The binder covers a largely helical surface of a bacterial YkgJ family cysteine cluster protein. Aromatic rings, prolines and valines give this surface its nonpolar character, while charged and polar residues, in both helices and loops, offer salt bridges and hydrogen bonds.

Target sequence: MTTPKTNTPKRLQFPGDERRNPWLPLLLEAYYWGDKGVYEGIKRRLKRGEKLACKKGCSSCCHTHSTIPVYPLEVVGIYWFADQKIHGEIRKKLSAKLLSHTSKGPCPFLIDGACSIHPMRPLACRHFNVFNKPCAEGEDPFFTRRRDVLTPIESYKEKALMKMLPFHGIKDKKIAKDTVRSGIINQQVKNLLEIDWKNLGIRLSLSVKLK

Starting design, a 76-residue minibinder: NELTSEELEEIVRRFVRRMRSLGEEEAREFFRRVARDLGLDPEFFEGSTLEQLEFFIEFLVENFQSFAQRLKRFLD

Computed backbone of the complex, before any changes:
């Protein structure tokens, strides 16, 4: 059986927002390269006879993961998306959840069984895919059966991280590559669950947004 | 040494007070100087409202000690 090709990753587009927010194209390109790496990794595992266990609508990792690494630009993207693109009842629920959030799970962006920020979910969430058996209740396969968890393809991961570096003033391609390979960029990583989301929660509680 | 929550709030208040004490173009130039000092490229914030700029700095400073330490030194 050939691998599914209908899900070839697409680069998300927000044309007006990208003009108003020059950092946004950087993040969208990073996510595009990250998604391509995930697609290729899954394709390779399917060719070896494994089955993808993660399905649309699954929220198991949103309940079980205690650490979700995020880079500064990813946090900016989450704030922007939540503030500008989440409306109505979901916005009210998200606001309440962010205001009551502690440093523990489940992820505060999990609303009604789905990730409310799915288009702008972090690279870590995009990369986490499980094969062969569905996650059991409370199971984190990264610890129980690591071989069933997708391993990132390093060249794609490297390109994704490099796309965010101009935000930090690193525009030379060779310097960007060295920065990623040295691992120094990871010193800026925070756990999404440990971020203080109170100010975002307050902002989402407003009925009228200002620009 | 890490800055305390109290110190972070004061640093943010000082930044916001300075931003709001200026006219729009002066505030944007002040932000560009701050962004460069924090190791961020200010060109990626062109087009943001002043409110958005304050929000981004507040959030980054409150959650990333490296940004907080740099902003403190810039303001001192």
């Amino acid at each position: 059986m050939t691998t599914p090709k209908t899900n070839t990753p697409k680069r998300l587009q927000f044309p007006g927002d990208e003009r108003r927010n020059p950092w946004l194209p950087l993040l969208l390109e990073a996510y595009y390269w990250g998604d391509k790496g995930v697609y290729e990794g899954i394709k390779r595992r399917l060719k070896r006879g494994e089955k993808l266990a993660c399905k649309k609508g699954c929220s198991s990792c949103c309940h079980t993961h205690s650490t979700i690494p995020v880079y500064p630009l990813e946090v900016v993207g989450i704030y922007w998306f939540a503030d500008q693109k989440i409306h109505g009842e979901i916005r009210k629920k998200l606001s309440a959840k962010l205001l009551s959030h502690t440093s523990k799970g489940p992820c505060p962006f999990l609303i009604d069984g789905a990730c409310s920020i799915h288009p702008m979910r972090p690279l870590a969430c995009r990369h986490f895919n499980v094969f062969n058996k569905p996650c059991a209740e409370g199971e984190d396969p990264f610890f129980t059966r690591r071989r069933d968890v997708l391993t990132p393809i390093e060249s794609y991961k490297e390109k994704a991280l490099m796309k965010m570096l101009p935000f930090h003033g690193i525009k030379d391609k060779k310097i960007a590559k060295d920065t990623v390979r040295s691992g120094i960029i990871n010193q800026q990583v925070k756990n999404l669950l440990e971020i203080d989301w109170k100010n975002l929660g307050i902002r989402l509680s407003l009925s009228v947004k200002l620009k | 040494n890490e800055l305390t929550s109290e110190e972070l709030e004061e640093i943010v208040r000082r930044f916001v007070r300075r931003m709001r004490s200026l006219g729009e173009e002066e505030a944007r130039e002040f932000f560009r100087r701050v962004a460069r000092d924090l190791g961020l490229d200010p060109e990626f914030f062109e087009g943001s409202t002043l409110e958005q700029l304050e929000f981004f700095i507040e959030f980054l400073v409150e959650n990333f000690q490296s940004f907080a330490q740099r902003l403190k030194r810039f303001l001192d």

All structures and binding effects described here are computed, with none measured. Each variant is compared with the parent, meaning the best design up to that point.

## Variant 1: F44N

Binder loop residue Phe44 rests against target Pro22, Trp23, Leu26, Pro166, Phe167 and Lys171, and shares a backbone hydrogen bond with Trp23. Explain whether the F44N variant gains or loses affinity compared with the parent.

Prediction: Neither; computed affinity is roughly conserved, and the parent stays. Asn44 keeps its interactions with Trp23 and hydrogen-bonds to the Pro166 backbone. The other ring contacts disappear, as do binder Glu51's salt bridge with target Arg203 and binder Asn63's packing against target Ile195. The ring appears dispensable.

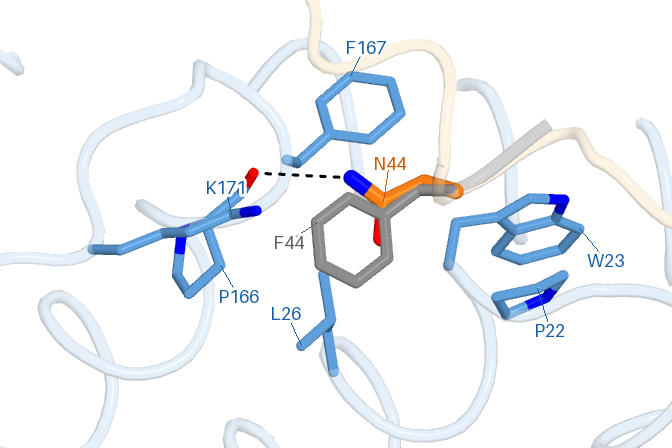
F44N beside target Trp23, Pro166 and Phe167, with the old side chain gray, the new one orange and target residues blue. Here and below, any dashes link polar atoms that lie close in one sampled model; the description keeps to bonds found in a majority of the models.

## Variant 2: F64R

Phe64, in a binder loop, lies against target Pro72, Val75, Gln188 and Lys190. F64R: keep or toss, binding-wise?

Prediction: Toss; modelled binding worsens. The variant cannot be placed reliably, so its contacts are unknown. A positive charge probably suits neither the nonpolar proline and valine nor the nearby lysine.

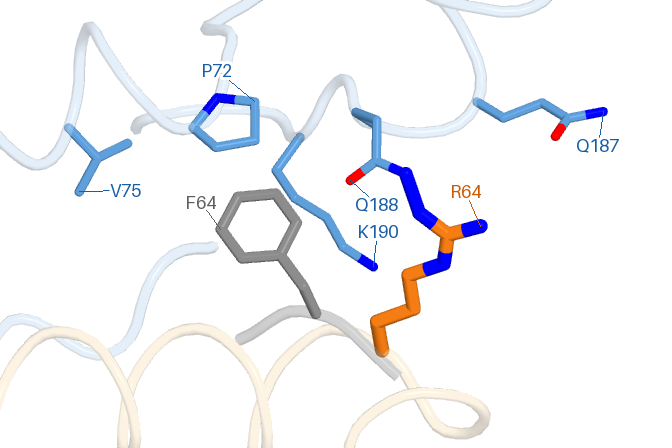
F64R with target Pro72, Val75, Gln188 and Lys190.

## Variant 3: N63K

Asn63, on binder helix 3, touches target Ile195 and hydrogen-bonds to the backbone of Asp196. Would the N63K variant be preferred over the parent for engaging the target?

Prediction: No, the parent is expected to bind better. No dependable structure emerges, but a long, charged lysine may fit poorly where a short amide approaches the target backbone.

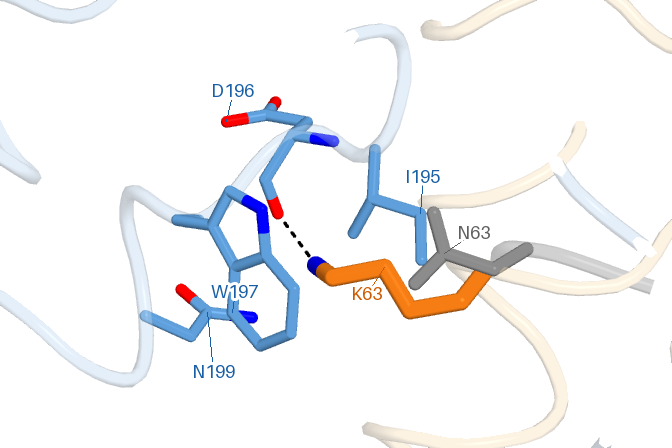
N63K with target Ile195, Asp196, Trp197 and Asn199.

## Variant 4: G39L

Binder loop residue Gly39 only grazes target Phe167, His168 and Gly169. Does G39L bring about stronger binding than the parent's?

Prediction: No; computed binding about matches the parent, which is retained. Leu39 merely brushes Phe167 and His168, suggesting that this position is too peripheral for extra nonpolar surface to matter.

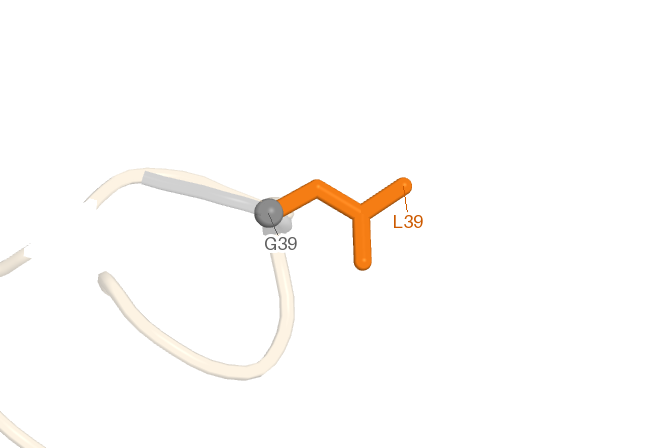
G39L, with no target residue near enough to be drawn.

## Variant 5: F44A

The parent still has Phe44, its ring spanning the target surface from Pro22 and Trp23 to Phe167 and Lys171. Would F44A help or hurt the interaction?

Prediction: Help. Predicted binding improves, and this variant becomes the parent. Ala44 retains just the packing and backbone hydrogen bond with Trp23. Since asparagine gives no gain, a plausible reading is that a methyl group lets the loop settle without having to accommodate a bulky or polar side chain.

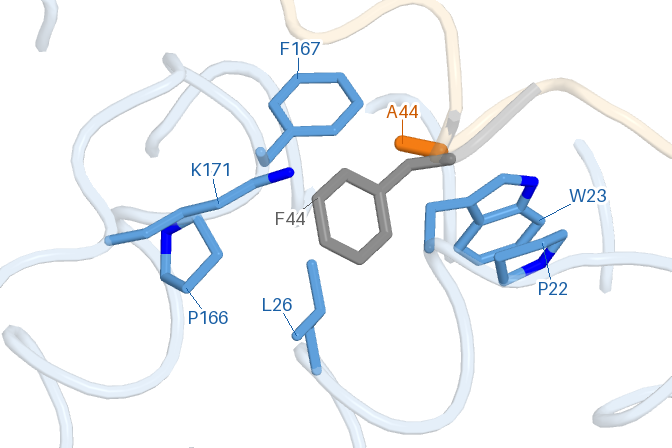
F44A with target Pro22, Trp23, Phe167 and Lys171.

## Variant 6: F67W

Phe67, on binder helix 4, leans on target Pro72. Explain whether the F67W variant gains or loses affinity relative to the parent.

Prediction: It loses predicted affinity. Trp67 keeps Pro72 and reaches target His168, while binder Phe56 gains contact with target Phe167 and binder Asn63 gains a backbone hydrogen bond to target Lys190. However, binder Leu60 comes off Pro72. The larger ring may displace packing that is worth more than the additions.

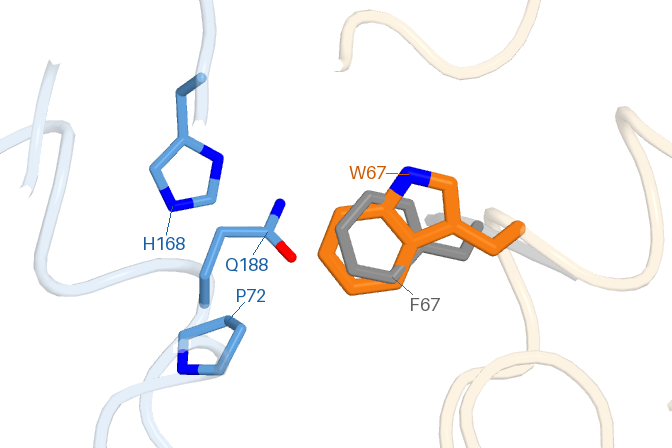
F67W with target Pro72, His168 and Gln188.

## Variant 7: L40S

Binder loop residue Leu40 sits against target Phe167. For binding, is L40S one to keep or toss?

Prediction: Toss; computed binding worsens sharply. The bound arrangement is uncertain, but small, polar serine probably cannot replace leucine's hydrophobic cover over the aromatic ring.

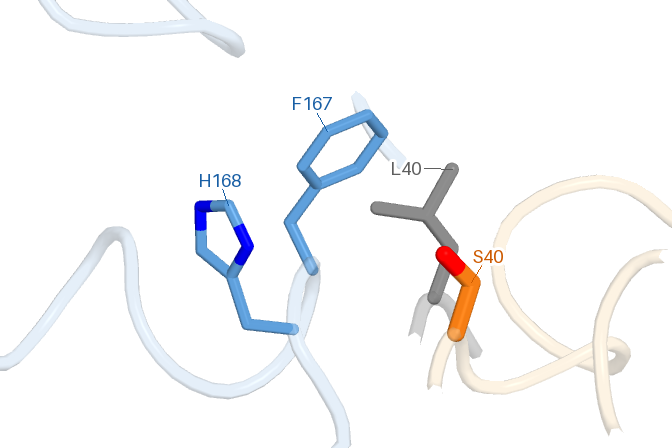
L40S with target Phe167 and His168.

## Variant 8: L60I

Leu60, on binder helix 3, contacts target Pro72. Would the L60I variant be preferred over the parent?

Prediction: No, the parent is predicted to bind far better. The variant has no trustworthy placement, so contacts cannot explain the size of the loss. Isoleucine branches closer to the backbone than leucine, which may spoil the fit against Pro72 or strain the helix.

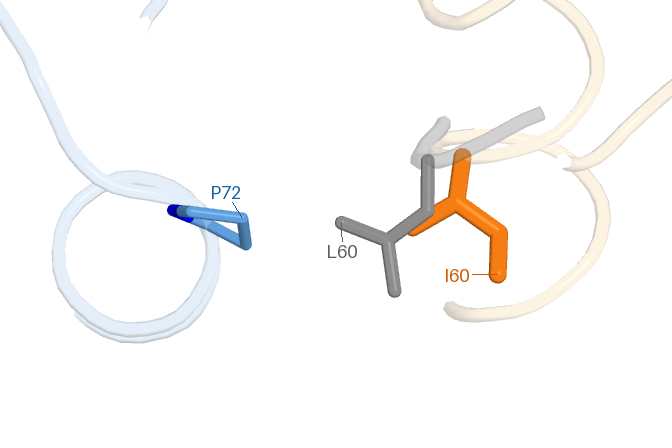
L60I with target Pro72.

## Variant 9: E43V

Binder loop residue Glu43 forms a salt bridge with target Lys171. Does E43V produce stronger binding than the parent's?

Prediction: No, modelled binding weakens. Val43 only skims target Pro22, and binder Phe55 and Phe59 lose contact with target Asn199 and Ile195, respectively. Removing the charge pair is the likeliest cause.

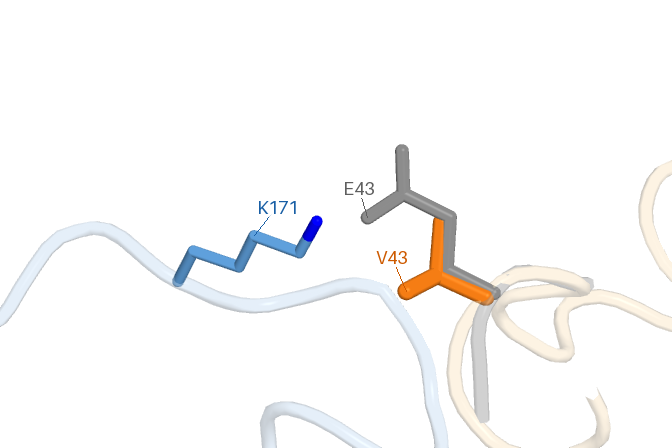
E43V with target Lys171.

## Variant 10: F64S

Binder Phe64 still occupies the target patch formed by Pro72, Val75, Gln188 and Lys190. Would F64S help or hurt the interaction?

Prediction: Hurt, by a large computed margin. No clear binding geometry results. Taken with the arginine substitution, this suggests that the patch needs a large nonpolar partner, and serine supplies neither size nor hydrophobicity.

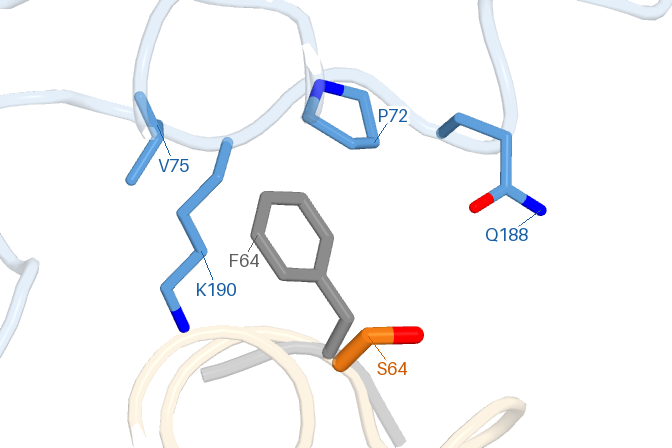
F64S, laid onto the parent's pose, with target Pro72, Val75, Gln188 and Lys190.

## Variant 11: A44I

Binder Ala44 meets target Trp23 through packing and a backbone hydrogen bond. Explain whether the A44I variant gains or loses affinity against the parent.

Prediction: It is expected to lose affinity. Its contacts cannot be assigned with confidence. Isoleucine's branch may crowd the backbone pairing with Trp23, which would mean that alanine's advantage depends on being small as well as nonpolar.

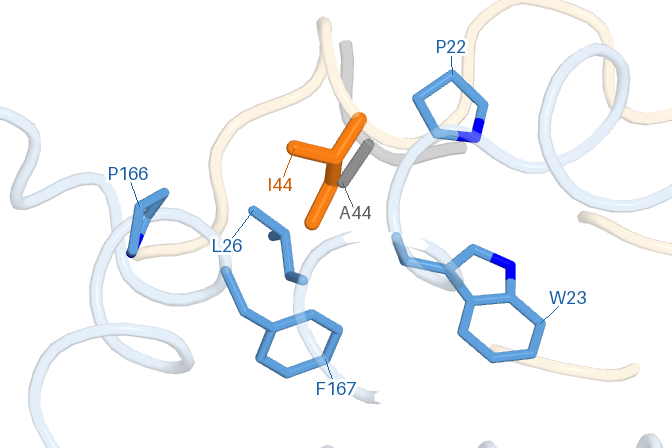
A44I with target Pro22, Trp23, Leu26, Pro166 and Phe167.

## Variant 12: F67M

Binder Phe67 remains in touch with target Pro72. F67M: keep or toss, as far as binding goes?

Prediction: Either. Predicted binding is essentially unaffected, and the parent keeps phenylalanine. Met67 makes no persistent target contact, so this position seems to contribute little, although tryptophan here can apparently disturb its neighbors.

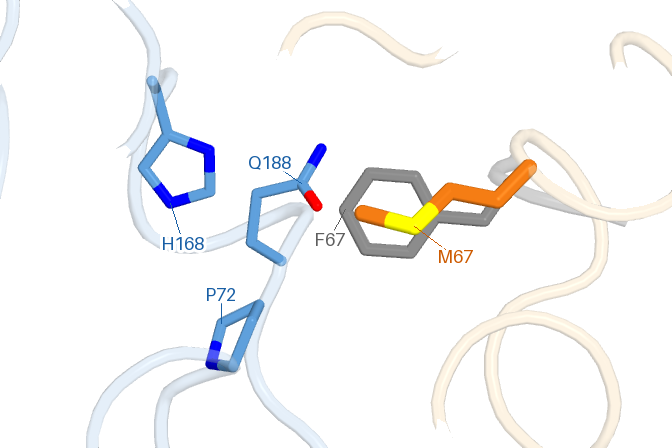
F67M with target Pro72, His168 and Gln188.

## Variant 13: S48A

Binder loop residue Ser48 lies just within reach of target Arg20, Asn21 and Trp23. Would the S48A variant be preferred over the parent for engaging the target?

Prediction: No, the parent has the better computed binding. Ala48 keeps only a glancing contact with Arg20. Such faint contacts explain little, though the hydroxyl may suit this polar edge.

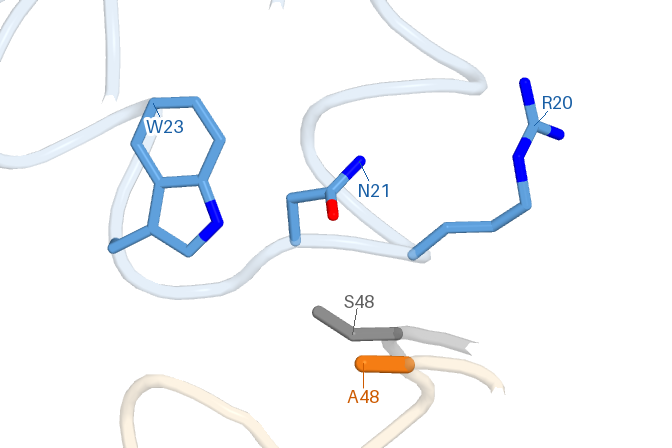
S48A with target Arg20, Asn21 and Trp23.

## Variant 14: F56Y

In the parent, Phe56 on helix 3 presses against target Val76 and Tyr79. Does F56Y bring about stronger binding?

Prediction: Yes, stronger binding is predicted, and F56Y joins F44A in the parent. Tyr56 keeps Val76 and exchanges Tyr79 for target Trp23, while binder Phe55 loses contact with target Asn199. Tyrosine probably preserves aromatic packing while offering a hydroxyl to the polar surface near target Asn21.

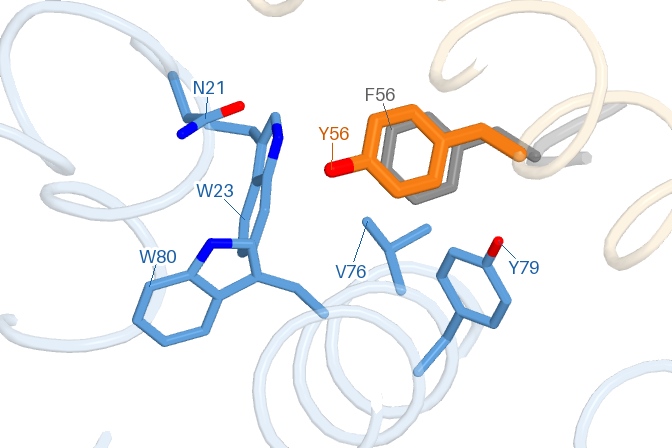
F56Y with target Asn21, Trp23, Val76 and Tyr79.

## Variant 15: F59A

Phe59, also on binder helix 3, nestles among target Val75, Tyr79, Trp197 and Leu200. Would F59A help or hurt the interaction?

Prediction: Help, with a large modelled gain, so the substitution is carried forward. Ala59 touches only Tyr79. Elsewhere, binder Phe45 reaches target Trp23, binder Phe55 reaches target Asp83, and binder Ser48 hydrogen-bonds to the backbone of target Arg20. Hydrogen bonds from binder Glu58 to target Asn199 and from binder Asn63 to target Asp196 are lost. The phenyl ring may have acted as a wedge, whose removal lets the binder seat better.

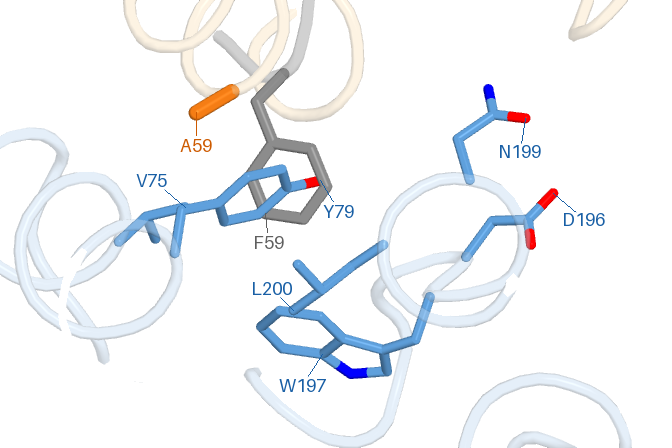
F59A with target Val75, Tyr79, Trp197 and Leu200.

## What the target wants

The best design overall combines F44A, F56Y and F59A. It is predicted to bind far better than the starting design, and its interface is modelled with confidence.

Final sequence: NELTSEELEEIVRRFVRRMRSLGEEEAREFFRRVARDLGLDPEAFEGSTLEQLEFYIEALVENFQSFAQRLKRFLD

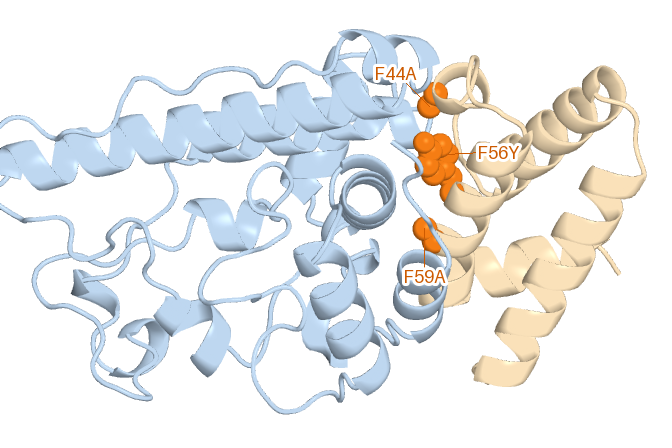
The final complex, with the target pale blue, the binder pale orange and the side chains changed by F44A, F56Y and F59A as orange spheres.

The predictions favor hydrophobic anchors on the binder: Leu40 against target Phe167, Leu60 against target Pro72 and Val76, and Phe64 against target Pro72, Val75 and Lys190. They prefer tyrosine at binder position 56, where it finally packs against target Trp23 and Val76 and hydrogen-bonds to Asn21.

Around these anchors, they favor keeping the binder's polar residues. Glu43 pairs with target Lys171, Ser48 hydrogen-bonds to target Arg20 and Asn21, and Asn63 now hydrogen-bonds to target Tyr79. At binder positions 44 and 59 they favor small alanine, even though phenylalanine touches more of the target.

On the same computed evidence, a binder should avoid serine at 40 or 64, positive charge at 63 or 64, isoleucine at 44 or 60, tryptophan at 67, and loss of the acid at 43 or the hydroxyl at 48. This surface appears to reward side chains that let the whole binder fit, more than those that simply reach farthest.